The target was a type II toxin-antitoxin system toxin of the RelE/ParE family from the PVC group of bacteria, or possibly one domain of it. The binder was a nanobody, and both chains are numbered sequentially rather than by an antibody scheme.

Target sequence: MKRKITFYETAEGASPVEKFLRKQTVQVRKAVAAGFMHIQNDTNPEHLFRKMTATDGLWEIRIKQGGNIFRLLCFFHGSELIVVASGFQKKTQKTPRQEIKTAEARKKDYFRRQAQ

Starting nanobody: QVQLVETGGGLVQAGGSLRLSCAASGNISSDLRLGWYRQAPGKQRELVAAINIVDITKYADSVQGRFTISRDNAKNAVYLQMNSLTPEDTAVYFCNAGNVASLRYTADDDYWGQGTQVTVSS

This is the structural model for those sequences.
């Protein structure tokens, strides 16, 4: 395994991404797990995991399942740790500005608490 | 309702390997965070490894790189592969399953197995 995925957790230990994924079907969760495995092994196709332009270092994971697209916004902690900050379902290719702001705020919170 | 039964414990020499298995009576692979905890005599139960509903894992620092948690949804089972064992790994190992959306915490309503003894001789 060449790199590791983890989920952002609030100071209280809650994972917004895990909560989002619990609302999805088993088939969606299996597809997400498979995508994560490929990213961690650096065997993913490019369209699955892309750096986002015009953001504060965010990357996007796109999971297709059952005609739906599920998107997870994440960021690197160093070179080998990927922290997933938010997840949502959208029908369009464009990531909503609000989701970017949420993920960037969680990135700031994450690094602030790591410095403690 | 979930009942958890651990197997695979035993006596092994330092440097050796063991594979623990945990069989469940309910569907544990898609709906629950799964984990392995251990407790040595006179010590508090501590996390060894956990795996969430999308296979993201967490390991105790003392076992990172030596132990691997995995799940098999078809067999309704979770495993712990333990390599390069040392006497410090000697403990009762417990299987855990819970609904808490965190790899850091367990809850009072989590399910626990009865435990399996792992003894590592020097």
């Amino acid at each position: 395994m060449k790199r590791k995925i983890t989920f952002y957790e609030t100071a209280e230990g809650a994972s917004p991404v895990e909560k989002f994924l619990r609302k999805q079907t088993v088939q969606v969760r299996k597809a997400v797990a498979a995508g994560f495995m490929h990213i961690q092994n650096d065997t993913n196709p490019e369209h699955l995991f892309r750096k986002m332009t015009a953001t504060d270092g965010l990357w996007e994971i796109r999971i297709k399942q059952g005609g739906n697209i599920f998107r997870l916004l994440c960021f690197f902690h160093g070179s080998e740790l990927i922290v997933v900050a938010s997840g949502f379902q959208k029908k369009t290719q464009k990531t909503p500005r609000q989701e970017i702001k949420t993920a960037e705020a969680r990135k700031k919170d994450y690094f602030r608490r790591q410095a403690q | 309702q979930v009942q958890l039964v651990e197997t695979g414990g035993g006596l092994v020499q330092a440097g050796g390997s063991l594979r623990l298995s945990c069989a469940a009576s309910g569907n544990i692979s898609s709906d629950l965070r799964l984990g392995w905890y251990r407790q040595a005599p006179g010590k508090q139960r501590e996390l060894v490894a956990a795996i969430n509903i999308v296979d993201i894992t967490k390991y105790a620092d003392s076992v990172q790189g030596r132990f691997t948690i995995s799940r098999d949804n078809a067999k309704n089972a979770v495993y712990l592969q333990m390599n390069s064992l040392t006497p410090e790994d000697t403990a009762v190992y417990f299987c855990n399953a819970g609904n808490v959306a965190s790899l850091r915490y367990t809850a009072d309503d989590d399910y626990w197995g009865q435990g399996t003894q792992v003894t590592v001789s020097s």

The site comprised a strand (Lys4 to Phe7), a loop (Glu9 to Ser15) and a helical surface including Glu18, Leu21, Arg22, Arg29 and Phe36. The nanobody's CDR1 met the arginines, CDR2 lay against the strand and helical surface, and CDR3 followed the loop.

All structures were computed, and every statement about binding is a prediction from a modelled interface, not a measurement. Each round tested one mutation on the best design so far, termed the reference.

## Round 1: S30G

As a result of S30G, much predicted affinity was lost. In CDR1, Ser30 had made a backbone hydrogen bond to target Arg29, but the variant could not be placed reliably. Glycine can form the same bond, so its extra flexibility may have unsettled the loop.

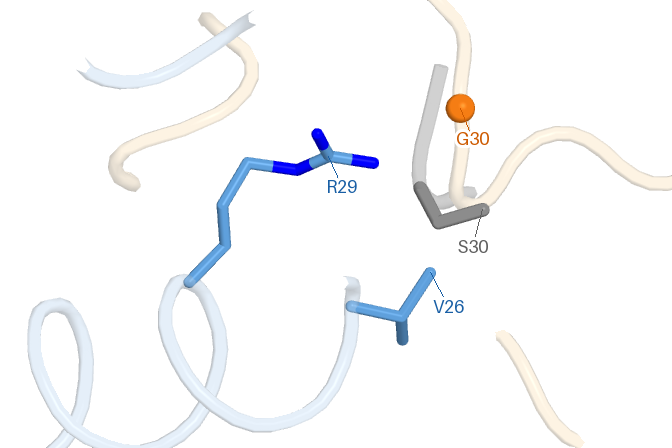
S30G overlaid on the reference pose near target Val26 and Arg29, with the old side chain gray, the new one orange and target residues blue. The close-ups each come from a single predicted structure, whose polar contacts are dashed; the discussion ignores those that don't recur across predictions.

## Round 2: R104I

The binder with R104I was expected to bind far less avidly than the reference. Arg104 in CDR3 had formed a salt bridge with target Glu9 and a hydrogen bond to the Thr10 backbone. An isoleucine side chain can supply neither, which plausibly explains why no dependable pose emerged.

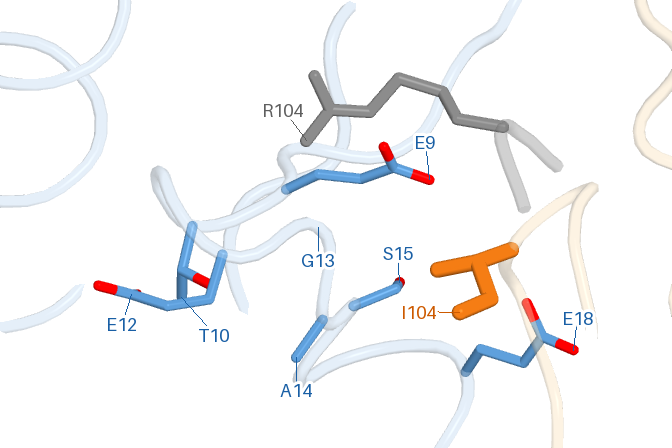
R104I overlaid on the reference pose beside the target loop around Glu9 and Thr10.

## Round 3: A101D

Introduced into CDR3, A101D was a neutral change for predicted binding and was not retained. Like alanine, aspartate shared a backbone hydrogen bond with target Ser15 and packed against Glu18. It added contact with Lys19 and a salt bridge to Arg22, but its negative charge lay close to Glu18, so attraction and repulsion may have cancelled.

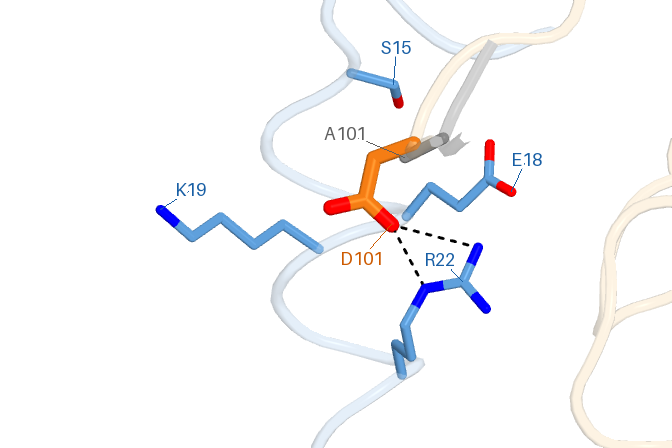
A101D with target Ser15, Glu18, Lys19 and Arg22.

## Round 4: I53W

Set against the reference, the I53W variant showed far inferior modelled binding. Ile53 in CDR2 had rested against target Glu18, Leu21, Arg22 and Arg29. Tryptophan hydrogen-bonded to Glu18 but lost Arg22, while binder Val54 lost Leu21 and Arg29, and Ser30 its hydrogen bond. The bulky ring probably displaced its neighbours, at a cost that new packing by binder Ile56 and Arg104 did not repay.

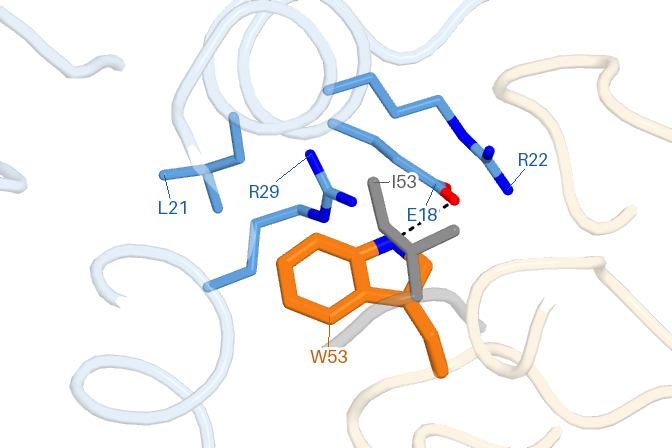
I53W with target Glu18, Leu21, Arg22 and Arg29.

## Round 5: I56F

I56F was likely a large setback. Ile56 in CDR2 had occupied the hydrophobic patch of target Ile5, Phe7 and Phe36, whereas the model gave no trustworthy arrangement with phenylalanine. Hydrophobicity was preserved, suggesting that the ring's size or shape was at fault.

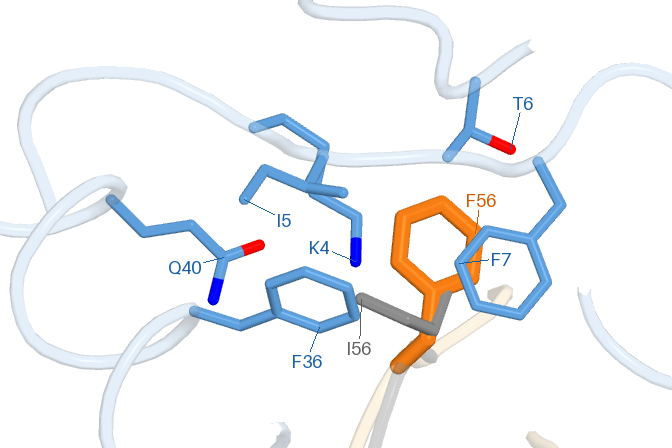
I56F overlaid on the reference pose near target Ile5, Phe7 and Phe36.

## Round 6: N99K

With N99K, predicted affinity was gained, and the variant became the reference. Asparagine and lysine at this CDR3 position both made a backbone hydrogen bond to target Arg22, so the contacts did not account for the gain. An effect on loop conformation or longer-range electrostatics was possible.

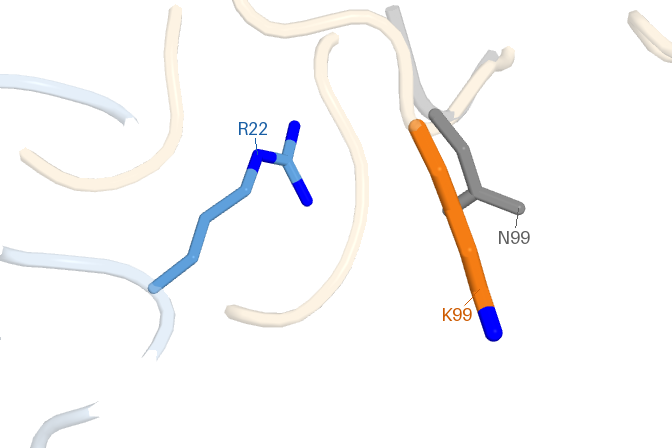
N99K with target Arg22.

## Round 7: I56L

The binder carrying I56L was predicted to bind less avidly than the reference. Leucine still met target Ile5, Phe7 and Phe36, but in CDR3, Ala101 lost its backbone bond to Ser15 and Arg104 its packing against Glu9. Together with I56F, this suggested that isoleucine's particular shape helped seat the whole nanobody.

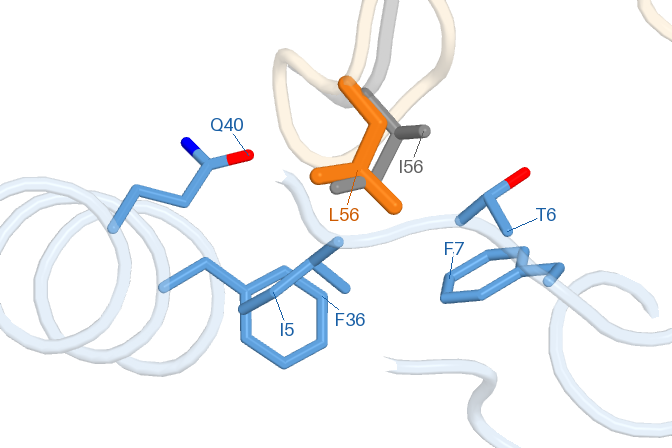
I56L with target Ile5, Phe7 and Phe36.

## Round 8: A101S

In this binder, A101S was a setback for computed binding. Serine still hydrogen-bonded to the target Ser15 backbone and touched Glu18, but alanine's backbone-to-backbone pairing and its contact with Lys19 were gone. Binder Ser102 gained packing against Gly13. Since aspartate had been tolerated, neither size nor polarity alone explained the decline.

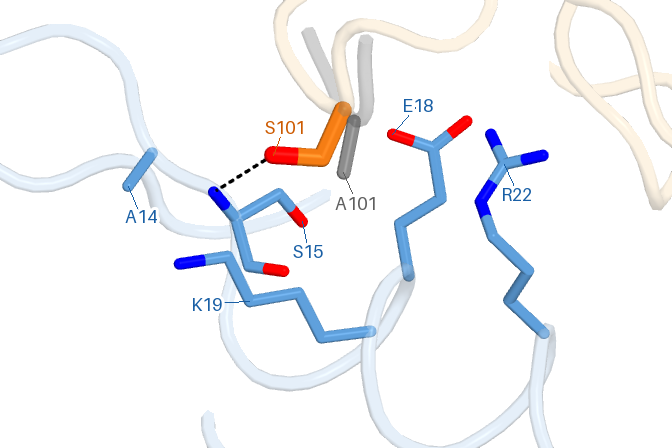
A101S with target Ser15, Glu18, Lys19 and Arg22.

## Round 9: V100L

Compared with the reference, the V100L variant was indistinguishable in predicted binding and was set aside. Both side chains at this CDR3 position only grazed target Glu18 and Arg22, so the extra carbon apparently found nothing to pack against.

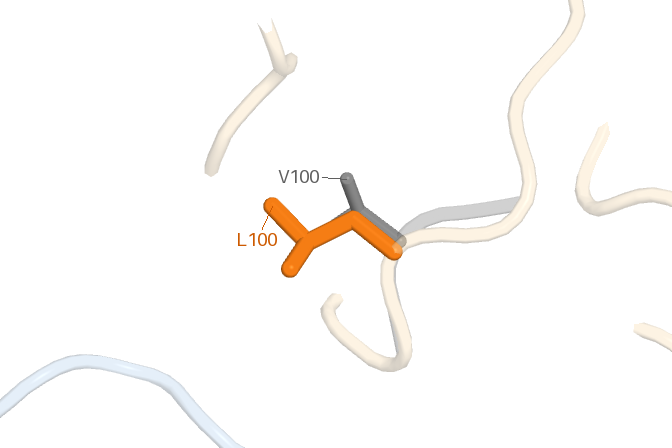
V100L, with no target residue close enough to be drawn.

## Round 10: S30H

S30H probably made no difference, and serine was kept. Ser30 had hydrogen-bonded to target Arg29; histidine did so through its backbone and also leaned on Val26. This part of CDR1 seemed to have room for a larger side chain without rewarding it.

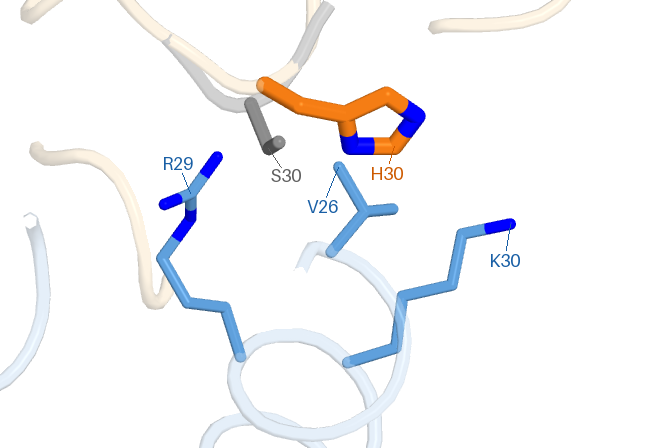
S30H with target Val26, Arg29 and Lys30.

## Round 11: L32Y

L32Y brought a gain in predicted affinity and joined N99K in the reference. Leucine and tyrosine at this CDR1 position each had only marginal contact with target Arg22. The aromatic ring may have steadied the nanobody's own loops, although the interface offered no direct explanation.

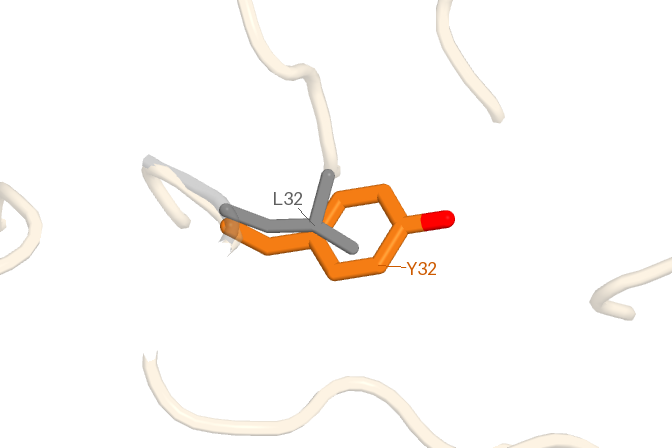
L32Y, with no target residue near enough to be shown.

## Round 12: S30D

The S30D binder was expected to bind about as avidly as the reference, which stayed unchanged. Ser30 now only brushed target Val26 and Arg29, and aspartate packed against Val26 without forming a salt bridge. The tolerance of both histidine and aspartate supported the idea that glycine's cost had been conformational.

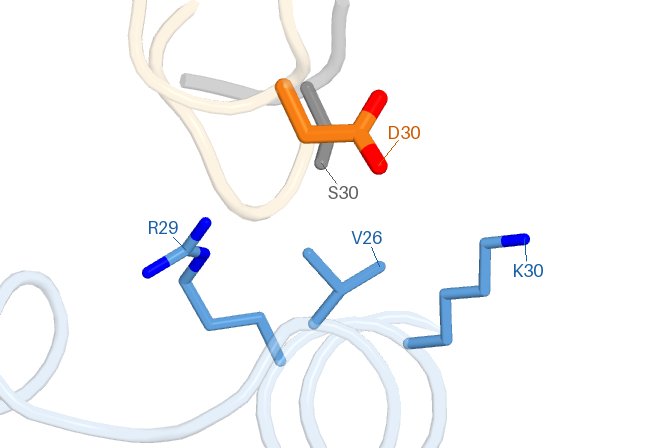
S30D with target Val26, Arg29 and Lys30.

## Round 13: Y105R

Placed in CDR3, Y105R was an improvement for modelled binding and was carried forward. Tyrosine had lain against target Glu12 and Gly13, whereas arginine hydrogen-bonded to the Glu12 backbone and packed along Gly13 and Ala14. Binder Arg104 also regained its bond to the Thr10 backbone, despite approaching the like charge of target Arg113. A long, flexible hydrogen-bond donor appeared well suited to this loop's exposed backbone.

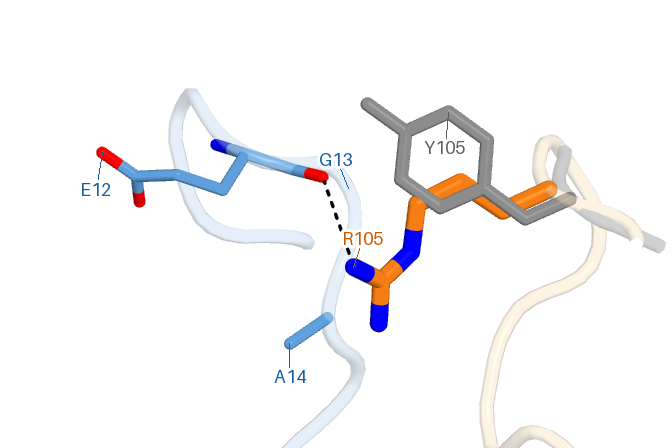
Y105R with target Glu12, Gly13 and Ala14.

## Round 14: K58R

In computed binding, the K58R variant could not be distinguished from the reference and was not adopted. Lys58 in CDR2 had no persistent target contact, and arginine scarcely reached target Glu9, presumably too little to matter.

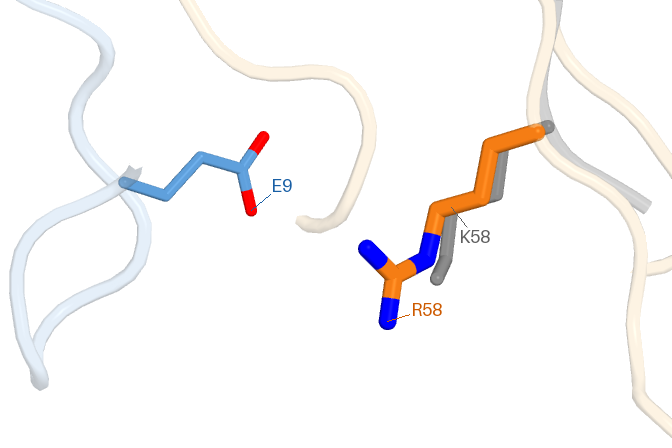
K58R with target Glu9.

## Round 15: A101S

A101S, now on the reference containing L32Y and Y105R, was likely a setback. Serine preserved alanine's backbone bond to target Ser15 and its packing against Glu18 and Lys19. It also added a hydrogen bond to Arg22, while binder Asp55 gained contact with target Ala33. The contacts therefore left the penalty unexplained, and those lost in round 8 were unlikely to be its whole cause.

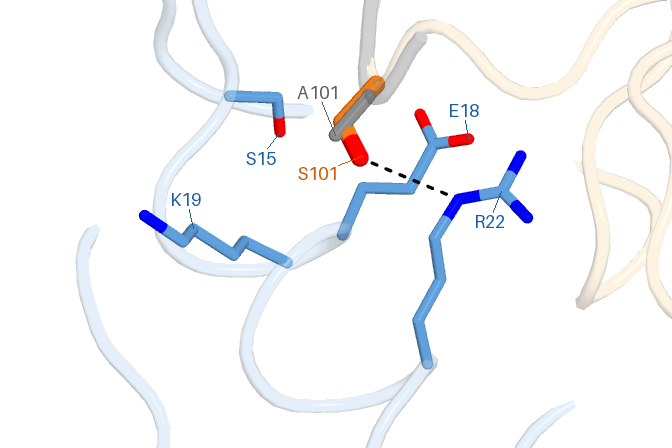
A101S with target Ser15, Glu18, Lys19 and Arg22.

## Round 16: K99D

As a result of K99D, predicted affinity fell sharply. Lys99 had by now been only lightly in contact with target Arg22, whereas aspartate formed a salt bridge to it. Binder Lys58 also paired with Glu9, and binder Asn52 and Val100 packed against Glu18. However, binder Ala101 lost its hold on Ser15, Glu18 and Lys19, suggesting that the new charge pair had pulled CDR3 out of position.

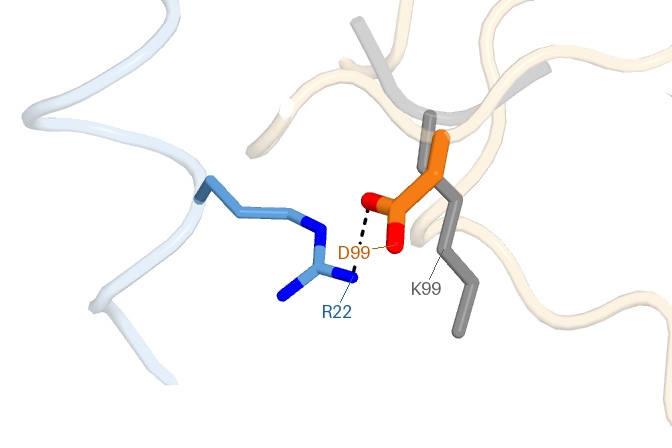
K99D with target Arg22.

## Round 17: L103A

The binder with L103A was expected to bind less avidly than the reference. Leu103 in CDR3 had made a backbone hydrogen bond to target Glu9, but alanine merely skimmed Glu9 and Gly13. Binder Ser102 lost its bond to Gly13, and Arg104 its Thr10 bond and Glu9 packing, although Asp55 gained contact with Ala33. Leucine's side chain probably held this stretch in shape for its polar contacts.

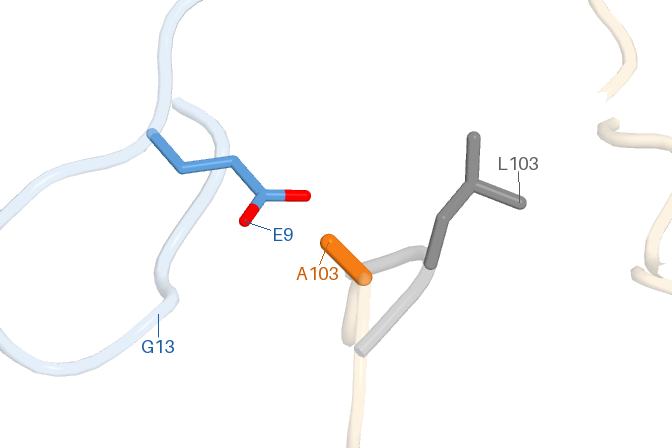
L103A with target Glu9 and Gly13.

## The final design and the target's preferences

The best design combined L32Y, N99K and Y105R. It was predicted to bind far better than the starting nanobody, and its interface was modelled with confidence.

Final nanobody: QVQLVETGGGLVQAGGSLRLSCAASGNISSDYRLGWYRQAPGKQRELVAAINIVDITKYADSVQGRFTISRDNAKNAVYLQMNSLTPEDTAVYFCNAGKVASLRRTADDDYWGQGTQVTVSS

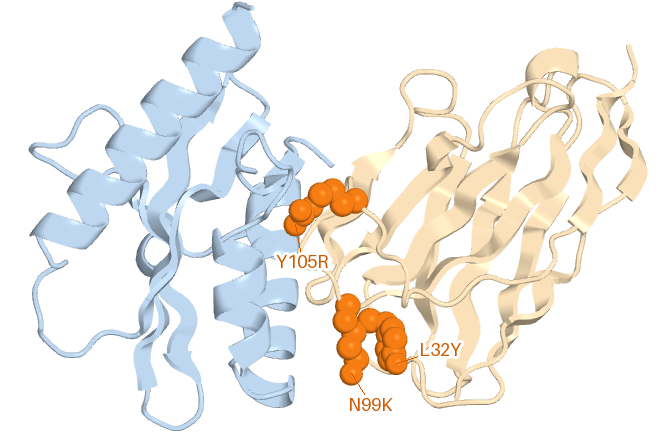
The final complex, with the target pale blue, the binder pale orange and the side chains changed by L32Y, N99K and Y105R as orange spheres.

The predictions favoured compact, branched hydrophobic side chains in CDR2: Ile53 against target Leu21 and its charged neighbours, and Ile56 against Ile5, Phe7 and Phe36. Binder Val54 packed between these patches, Thr57 bonded to target Lys4, and Asp31 engaged Arg22 and Arg29, although none of these binder residues was varied.

Along the target loop, the models favoured a CDR3 rich in hydrogen bonds, with Ala101 paired to Ser15, Ser102 bonded to Gly13 and Leu103 supporting the contacts around Glu9. Arginine was preferred at binder position 104, facing Glu9 and Thr10, and at 105, facing Glu12. Tyr32 and Lys99 were also favoured despite little direct contact.

The predictions argued against aromatic rings at binder positions 53 and 56, leucine at 56, glycine at 30, aspartate at 99, serine at 101, alanine at 103 and isoleucine at 104. Added salt bridges to target Arg22 brought no predicted benefit, and preserving the existing fit of the loops appeared to matter more.